A nanobody against a type I restriction enzyme R protein N-terminal domain

The target is a type I restriction enzyme R protein N-terminal domain-containing protein from the unclassified Parcubacteria group, and the sequence shown may be one domain of it.

Target sequence: MYNLQQTFQLTGFGIFDFSWVLNDKRDDSEDAQARARAKFYFELLEIYDYPPSRVEFDVIAPGRKIADIVVYSDSAHTKPFLVAQCREDWIRDEVFVVECSELMDMARAMQAAYCVCIAGSRRRIVRLADEEDLRVLPAWQG

Starting nanobody, numbered sequentially along the chain shown: EVQLVESGGGVVQPGGSLRLSCVASRIDYELLLMAWYRQTPGNQRDWLATISSTGRTHYADSVKGRFTVSRDNAKNTVYLQMNSLRPEDTALYYCRDFIFDYWGQGTLVTVSS

Here is the predicted structure of the unmutated complex.
């Protein structure tokens, strides 16, 4: 059983629990981007069974860029598997497209297998080997 | 391009039970992470329960022990079983696809004697 409050304390986003992510109520004290990150983290754990020990937030990437979330294939966090950026649901479509393109470049530089860009209901999940867009991520294989 | 359709709402006496259903408009649409909410006039929607495709469930404290969320993969349907209903459970009930933020139009539950 994972504890999202502990995860968010480690990432500096403050205290969080599942009821905050699941409620449709806004809390003006919370960052909309932090909510977006928390929502995707919940998805990783609940749908795809990704282990919390392989997930890292705010990872410094090549070019002095920051990846919101990186999932590693190894316990030592040396082999990126998935690189994600999670944005507010109100960003313009042209911003989303540019950021997805930039994230794909970052994910390739990190030699990740997947790239995920999310802004509310808009999302792009790309398998980088063949640049195929996917509806969902693969389940964690262990 | 997916619509969620709730059904099973109605009028019931206190202490009674109802079973709500939620189905996607497309038969090939996989229900990955589904949630139930309710709303009373003048208030925001309150989260009640969540069920994932892996079978994990979570409940709000206000309904734990009285409501059960379940799924039937053969019918691609998610259910909310509501027991020991109280007048304060009167509300419009929604299902939500949590991943893509699709919402149904809701089904009305009225609990009154």
């Amino acid at each position: 059983m994972y504890n999202l409050q502990q995860t968010f304390q480690l990432t500096g986003f403050g205290i969080f629990d599942f009821s905050w992510v699941l409620n449709d109520k806004r809390d003006d004290s919370e960052d909309a981007q932090a909510r977006a990150r928390a929502k995707f983290y919940f998805e990783l754990l609940e749908i795809y069974d990704y282990p919390p020990s392989r997930v890292e937030f705010d990872v410094i990437a090549p070019g002095r860029k920051i990846a919101d979330i990186v999932v590693y294939s190894d316990s030592a966090h040396t082999k990126p598997f998935l690189v994600a950026q999670c944005r507010e649901d109100w960003i313009r479509d042209e911003v989303f497209v540019v950021e997805c393109s930039e994230l794909m470049d970052m994910a390739r530089a990190m030699q990740a297998a997947y790239c995920v860009c999310i802004a509310g209901s808009r999302r792009r999940i790309v398998r980088l080997a063949d640049e195929e867009d996917l509806r969902v991520l693969p389940a964690w294989q262990g | 391009e997916v619509q969620l359709v709730e059904s099973g709402g109605g009028v019931v006496q206190p202490g009674g039970s109802l079973r709500l259903s939620c189905v996607a408009s497309r038969i090939d649409y996989e229900l990955l992470l589904m949630a139930w909410y309710r709303q009373t006039p003048g208030n925001q929607r309150d989260w009640l329960a969540t069920i994932s495709s892996t079978g994990r469930t979570h409940y709000a404290d206000s309904v734990k022990g009285r409501f059960t969320v379940s799924r039937d993969n053969a019918k691609n349907t998610v259910y909310l079983q509501m027991n020991s209903l109280r007048p304060e459970d009167t509300a419009l009930y929604y299902c939500r696809d949590f991943i893509f933020d699709y919402w149904g139009q809701g089904t009305l539950v009225t609990v009154s004697s």

The structures and the verdicts on binding are both computed estimates of interface quality, and no experiment stands behind them.

The first candidate carries Leu33Val. Leu33 sits in the binder's CDR1 and packs against Phe42 and Ile47, which lie on helical parts of the target. Taken alone, the Leu33Val variant may well bind the target far less tightly than the baseline, by prediction, so the baseline stays as it is. The model cannot settle on a reliable placement for Val33, so there are no new contacts to read. A likely reason is that valine is shorter than leucine and covers less of the apolar surface offered by Phe42 and Ile47.

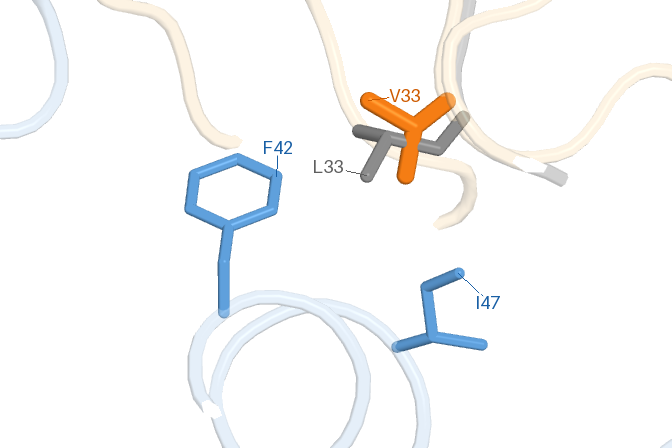
Close-up of Leu33Val with target residues Phe42 and Ile47; the old side chain is gray, the new one orange and the target's residues blue. These views use one predicted model apiece and draw its polar contacts as dashes; the description keeps to bonds found in a majority of the models.

The next candidate carries Phe98Tyr in CDR3. Phe98 packs on the target's Val21, Leu22, Lys39 and Phe42, and its backbone hydrogen-bonds to Lys39. Phe98Tyr versus the baseline: predicted weaker, and the baseline is kept. Tyr98 still packs on Leu22, Lys39 and Phe42, but the contact with Val21 and the backbone hydrogen bond are gone, and the binder's Phe100 no longer packs on Arg123. The added hydroxyl probably sits poorly in a mostly apolar pocket.

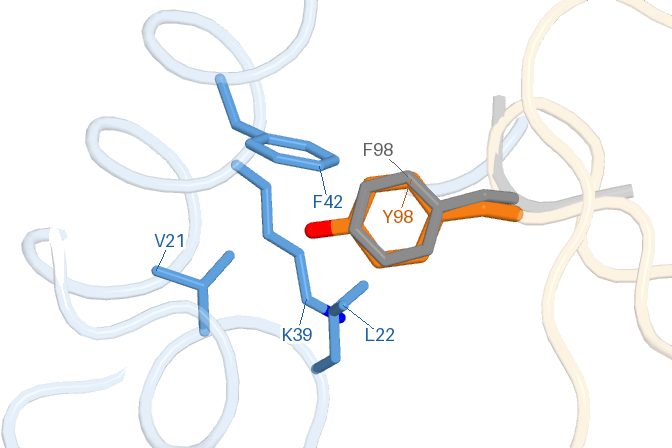
Close-up of Phe98Tyr with target residues Val21, Leu22, Lys39 and Phe42.

Leu33Pro returns to the CDR1 position that packs on Phe42 and Ile47 of the target. CDR1 Leu33Pro in the binder: predicted to weaken binding to the target, and by a wide margin. The baseline does not change. No trustworthy placement emerges for Pro33. Proline is smaller than leucine and also stiffens the backbone, and either property could plausibly cost the loop its fit against the helix.

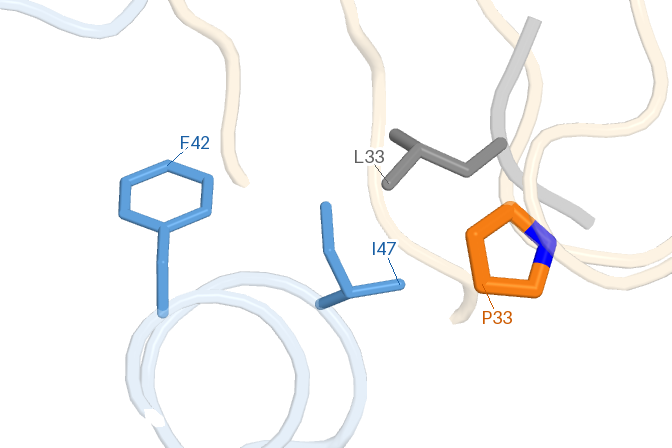
Close-up of Leu33Pro with target residues Phe42 and Ile47.

Ser52Leu moves to CDR2, where Ser52 makes only marginal contact with the target's Glu46. Ser52Leu within the binding region of the binder is predicted to disfavor binding strongly, and the baseline carries on without it. The variant's interface is not modelled with any confidence. The likely trouble is a bulky, apolar side chain placed beside an acidic residue, where a small polar one had been.

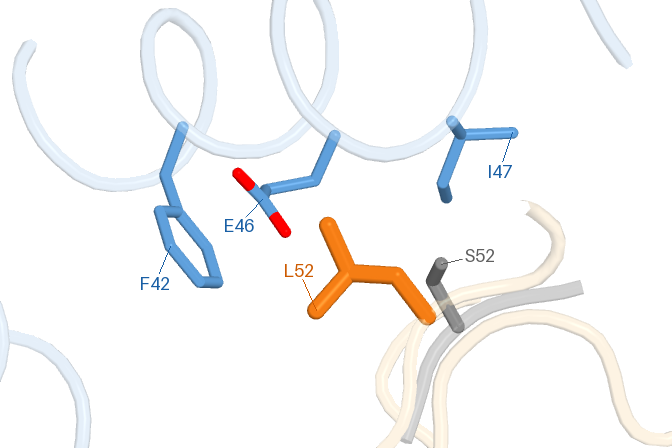
Close-up of Ser52Leu, laid onto the earlier design's pose, with target residues Phe42, Glu46 and Ile47.

The next candidate combines four mutations: Leu32Arg in CDR1, Thr50Asp and Ser52Asp in CDR2, and Phe98Glu in CDR3. In the baseline, Leu32 packs on the target's Ile47 and Val136, Thr50 grazes Leu22, Ser52 grazes Glu46, and Phe98 fills the patch formed by Val21, Leu22, Lys39 and Phe42 while its backbone hydrogen-bonds to Lys39. With all four installed, the binder is expected to prove a far inferior one, so none is carried forward. None of the new residues has a dependable position in the model. Putting charges where apolar side chains had packed is a probable cause, but the set does not show which mutation does the damage.

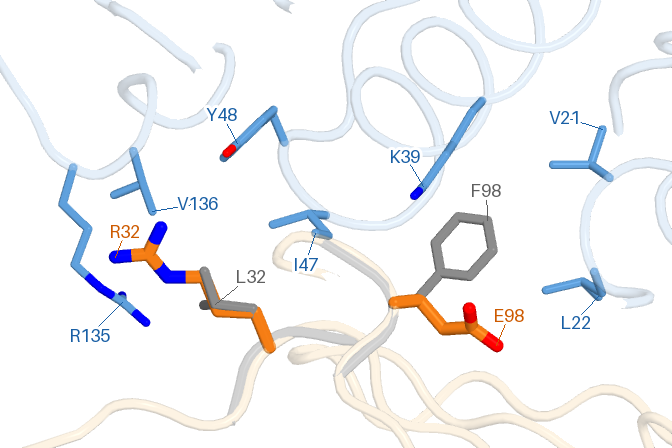
Close-up of Leu32Arg and Phe98Glu, laid onto the earlier design's pose, with target residues Val21, Leu22, Lys39, Ile47, Tyr48, Arg135 and Val136.

Asp101Asn is a small change in CDR3. Asp101 forms a salt bridge with Lys39 on the target. The Asp101Asn variant is predicted to bind the target much worse, and Asp101 remains in the baseline. The model offers no firm contacts for Asn101. Asparagine is close to aspartate in size but carries no charge, so the lost ion pair with Lys39 is the likeliest explanation.

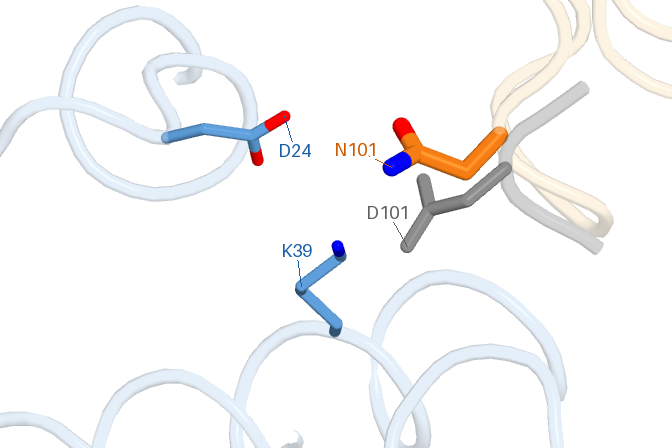
Close-up of Asp101Asn with target residues Asp24 and Lys39.

Tyr29Phe, in CDR1, removes a single hydroxyl. Tyr29 packs on the target's Arg135. Taken alone, the Tyr29Phe variant may well bind the target far less tightly than the baseline, according to the prediction, and the baseline keeps its tyrosine. Phe29 has no clear placement. The contacts do not explain so large a drop: the modelled role of Tyr29 here is packing, which phenylalanine could in principle also provide.

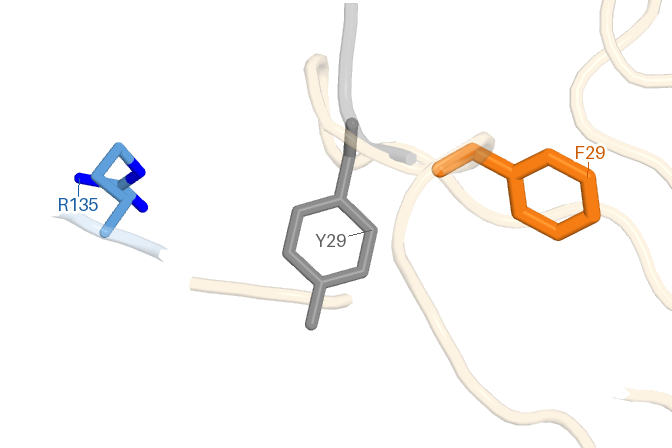
Close-up of Tyr29Phe with target residue Arg135.

Another candidate with four mutations brings together Tyr29Gly in CDR1 and Phe98Met, Ile99Ser and Asp101Ser in CDR3. The residues being replaced pack on Arg135 (Tyr29), on Val21, Leu22, Lys39 and Phe42 (Phe98, whose backbone also bonds to Lys39), and on Glu43 and Ile47 (Ile99), while Asp101 pairs with Lys39. The four together versus the baseline: predicted far weaker, and the baseline stands. The model finds no settled interface for the set. Aromatic surface, apolar bulk and a negative charge all disappear at once, which is a plausible cause overall but gives no way to divide the blame.

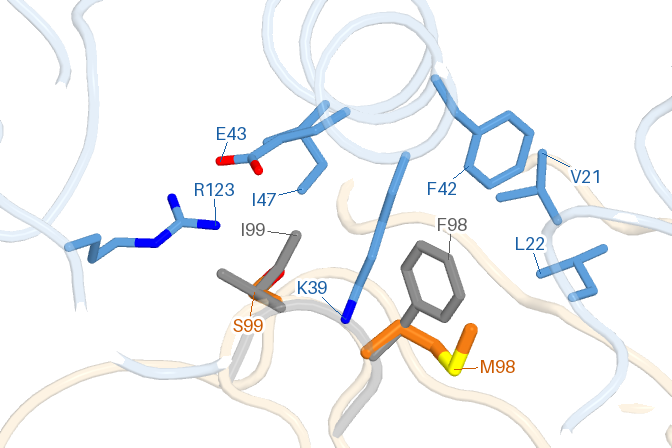
Close-up of Phe98Met and Ile99Ser, laid onto the earlier design's pose, with target residues Val21, Leu22, Lys39, Phe42, Glu43, Ile47 and Arg123.

The next set pairs Tyr29Arg and Glu30Arg in CDR1 with Ile99Val and Phe100Ile in CDR3. Tyr29 packs on the target's Arg135, and the backbone of Glu30 hydrogen-bonds to that same arginine. Ile99 packs on Glu43 and Ile47, and Phe100 on Arg123 and Arg135. This CDR1 and CDR3 set in the binder: predicted to weaken binding severely, leaving the baseline as it was. Again the new side chains cannot be placed reliably. Two added arginines near Arg135 would probably repel it, though the CDR3 changes cannot be judged separately here.

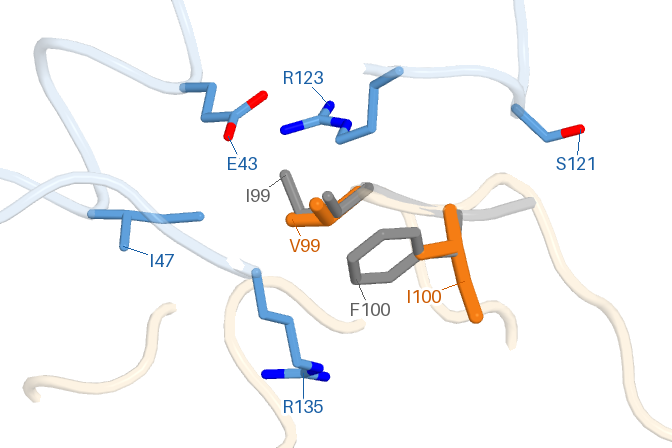
Close-up of Ile99Val and Phe100Ile, laid onto the earlier design's pose, with target residues Glu43, Ile47, Ser121, Arg123 and Arg135.

Ile99Lys tests the same CDR3 position by itself, where isoleucine packs on Glu43 and Ile47 of the target. Ile99Lys within the binding region of the binder is predicted to disfavor binding by a large margin, and it is not kept. Lys99 has no reliable pose. A lysine might have been expected to suit Glu43, so the likelier problem is the cost of bringing a charge to a partly apolar spot beside Ile47.

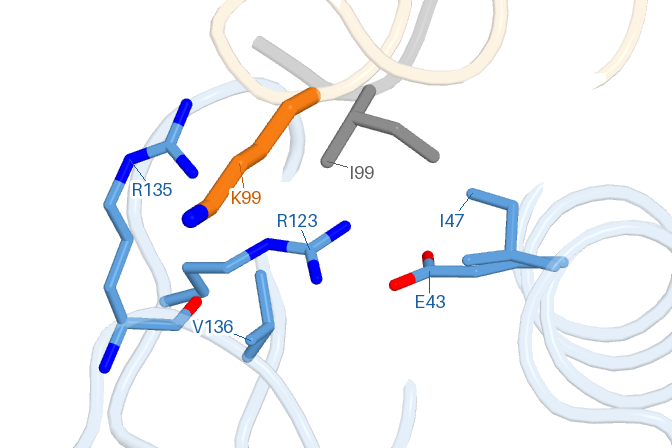
Close-up of Ile99Lys, laid onto the earlier design's pose, with target residues Glu43, Ile47, Arg123, Arg135 and Val136.

Asp101Gln revisits the CDR3 acid that forms a salt bridge with the target's Lys39. With Asp101Gln installed, the binder is expected to prove far inferior, and the baseline retains the aspartate. No contacts can be assigned to Gln101 with confidence. Glutamine is longer than aspartate and still polar, but it is neutral, so it cannot replace the ion pair with Lys39. That fits the result for asparagine.

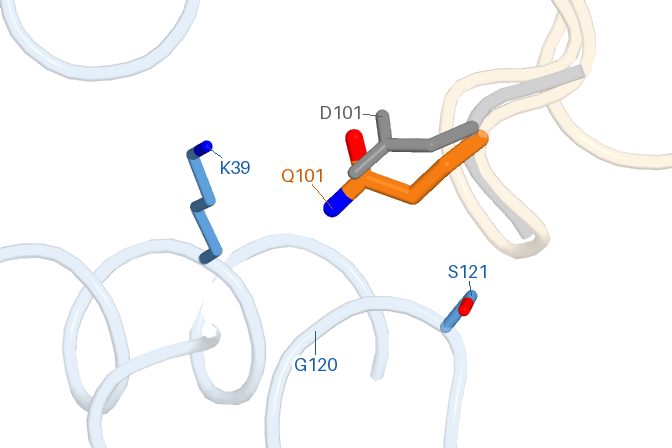
Close-up of Asp101Gln with target residues Lys39, Gly120 and Ser121.

Ser52His goes back to the CDR2 serine that lies at the edge of Glu46. The Ser52His variant is predicted to bind the target much worse, so serine stays in the baseline. The model does not commit to a position for His52. Histidine is polar and could even suit an acidic neighbor, which suggests that its size, more than its polarity, is the difficulty at this site.

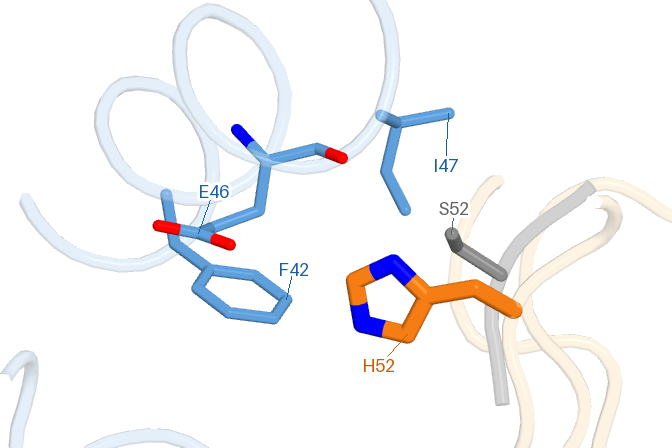
Close-up of Ser52His with target residues Phe42, Glu46 and Ile47.

Thr50Tyr also falls in CDR2, where Thr50 only brushes the target's Leu22. Taken alone, the Thr50Tyr variant may well bind the target more tightly than the baseline, by prediction, and it becomes the new baseline. Tyr50 packs on Leu22, Phe42 and Glu46 and hydrogen-bonds to Glu46, while the binder's Arg56 gains a salt bridge with Glu46. There are losses too: the hydrogen bonds of Thr54 to the backbone of Glu46, of Arg56 to the backbone of Leu45, and of His58 to Glu46. The gain probably comes from a large aromatic ring that covers apolar surface and also carries a hydroxyl to meet the acid.

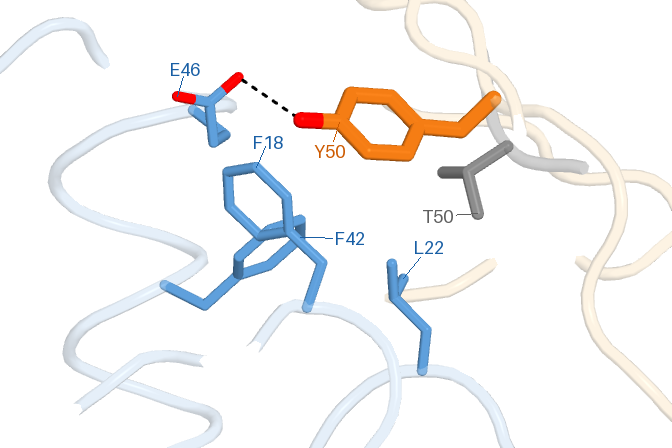
Close-up of Thr50Tyr with target residues Phe18, Leu22, Phe42 and Glu46.

On this new baseline, a candidate combines Leu33Ile in CDR1 with Phe98Val, Ile99Leu and Asp101Phe in CDR3. Leu33 and Phe98 hold their earlier contacts. Ile99 now packs on Arg123 as well as Glu43 and Ile47, and its backbone hydrogen-bonds to Arg123, whereas Asp101 now has only slight contact with Lys39. The combined set versus the baseline: predicted far weaker, and the baseline keeps Tyr50 without these additions. No dependable contacts can be read for the new residues. Loss of the aromatic ring at position 98 may contribute, but the set cannot show that.

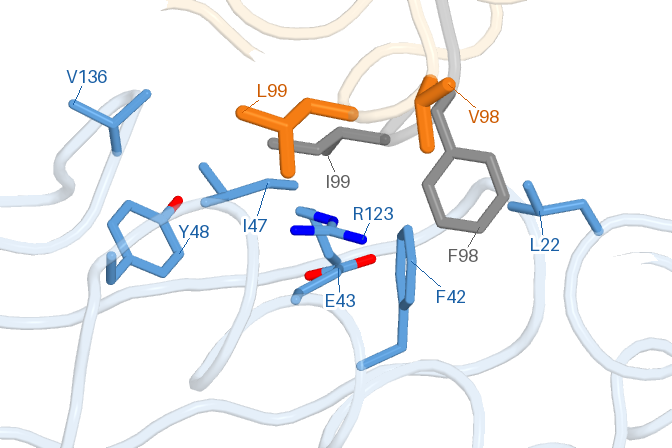
Close-up of Ile99Leu and Phe98Val with target residues Leu22, Phe42, Glu43, Ile47, Tyr48, Arg123 and Val136.

Phe98Val is then tried alone, replacing the CDR3 ring that packs on Val21, Leu22, Lys39 and Phe42. CDR3 Phe98Val in the binder: predicted to weaken binding to the target greatly, and the baseline keeps phenylalanine. This time the model does give contacts. Val98 packs only on Leu22, although its backbone still hydrogen-bonds to Lys39, and the side chain of Arg56 gains a hydrogen bond to the backbone of Leu45. With the backbone bond intact, the likely cost is the lost aromatic bulk.

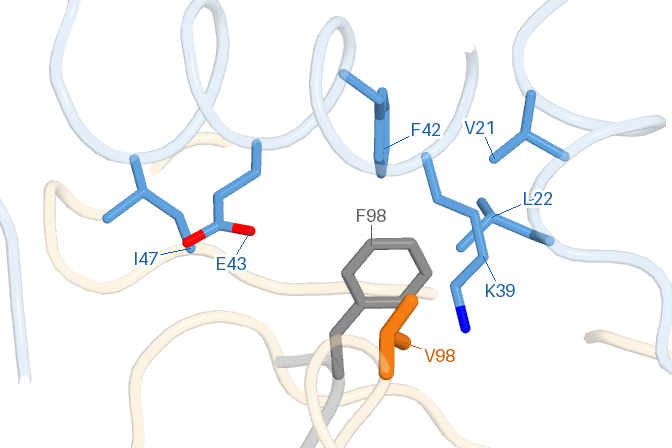
Close-up of Phe98Val with target residues Val21, Leu22, Lys39, Phe42, Glu43 and Ile47.

Ile99Val trims the neighboring CDR3 residue, which packs on Glu43, Ile47 and Arg123 and whose backbone hydrogen-bonds to Arg123. Ile99Val within the binding region of the binder is predicted to favor binding to the target, and it joins Tyr50 in the new baseline. Val99 still packs on Glu43 but no longer on Ile47 or Arg123. Its backbone now hydrogen-bonds to both Lys39 and Arg123, and the side chain of Arg56 gains a hydrogen bond to the backbone of Leu45. A slightly smaller apolar side chain may suit this backbone-led contact better, though that is only an inference.

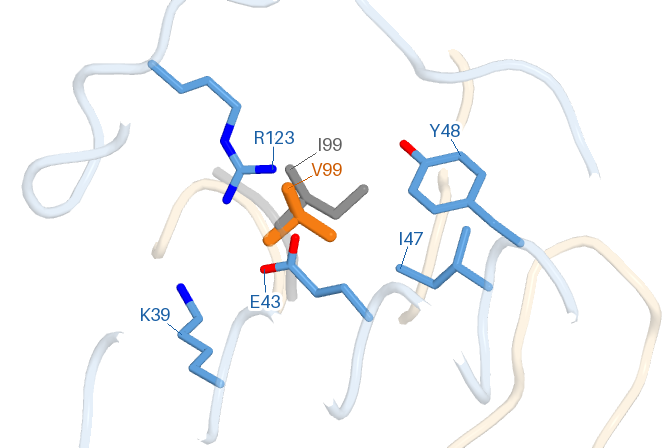
Close-up of Ile99Val with target residues Lys39, Glu43, Ile47, Tyr48 and Arg123.

Phe100Tyr adds a hydroxyl to the CDR3 ring that packs on Arg123 and Arg135. With Phe100Tyr installed, the binder is expected to prove about equivalent, and the baseline keeps phenylalanine. Tyr100 holds both packing contacts, and its side chain adds a hydrogen bond to the backbone of Arg135. The binder's Phe98 also comes to pack on Glu43. The cost of stripping water from the new hydroxyl may offset what the bond brings.

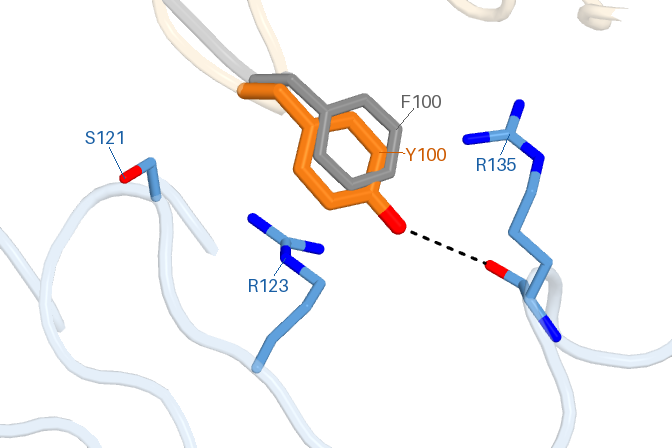
Close-up of Phe100Tyr with target residues Ser121, Arg123 and Arg135.

The next candidate combines Tyr29Trp in CDR1 with Ser52Thr, Ser53Arg and His58Asn in CDR2. In the baseline, Tyr29 packs on and hydrogen-bonds to Arg135, while Ser52, Ser53 and His58 lie at the margins of Glu46, Ile47 and Glu46 respectively. The variant with all four is predicted to bind the target better, and the whole set is carried forward. Thr52 packs on Glu46, Arg53 on Tyr48 and Asn58 on Leu4. Trp29 barely meets Arg135, and Phe100 stops packing on it. Broader CDR2 contact may outweigh what is lost around Arg135, but the set was not separated, so no single mutation earns the credit.

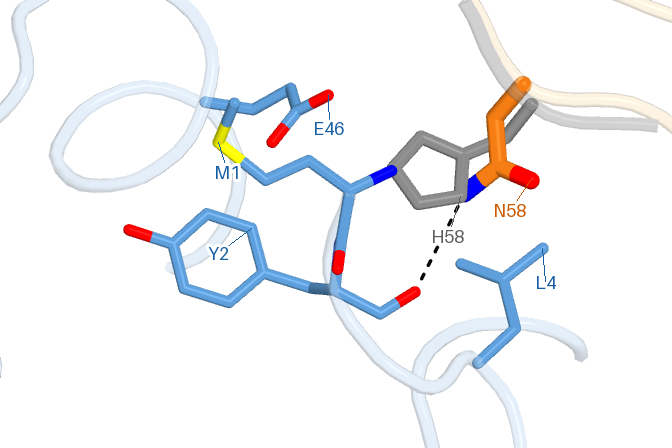
Close-up of His58Asn with target residues Met1, Tyr2, Leu4 and Glu46.

This last design is the overall best, and it is predicted to be far better than the starting nanobody. It carries Tyr29Trp, Thr50Tyr, Ser52Thr, Ser53Arg, His58Asn and Ile99Val.

Final design: EVQLVESGGGVVQPGGSLRLSCVASRIDWELLLMAWYRQTPGNQRDWLAYITRTGRTNYADSVKGRFTVSRDNAKNTVYLQMNSLRPEDTALYYCRDFVFDYWGQGTLVTVSS

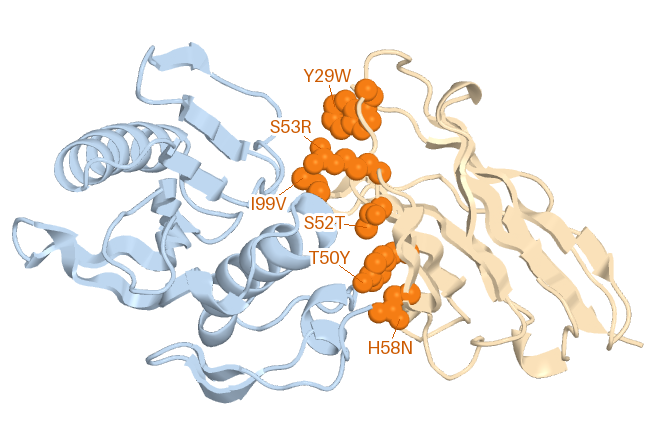
The whole final complex, with the target pale blue, the binder pale orange and the side chains that differ from the start shown as orange spheres.

What this target seems to want is an apolar, partly aromatic core with well-placed polar contacts around it. The predictions favor keeping phenylalanine at binder position 98, against the target's Val21, Leu22, Lys39 and Phe42: tyrosine costs something there and valine costs a great deal. They also favor leucine at position 33, facing Phe42 and Ile47, since both valine and proline fare far worse. Position 50 rewards a tyrosine, which can cover Leu22 and Phe42 while bonding to Glu46.

At position 99 the predictions favor a compact apolar residue. Valine improves on isoleucine once Tyr50 is present, while lysine fares badly in the starting design. Position 100 accepts phenylalanine or tyrosine about equally. At position 101 the safe choice is aspartate, because neutral asparagine and glutamine both fail in the starting design. Its link to Lys39 weakens once Tyr50 is in place, however, so how much the charge still matters is open.

CDR2 runs along Glu46, and position 52 there appears to want something small and polar: leucine and histidine are both strongly disfavored, while threonine appears in the best design. Arg53 and Asn58 add contacts to Tyr48 and Leu4, but like Thr52 and Trp29 they arrived as a group, and their separate worth is unknown. Position 29 is the least settled, since phenylalanine fails alone in the starting design yet tryptophan is tolerated within the later set.

The things to avoid are polar or undersized replacements in the pocket around Phe42 and, more tentatively, new positive charge near Arg135 and new negative charge near Glu46, which were tried only within larger sets.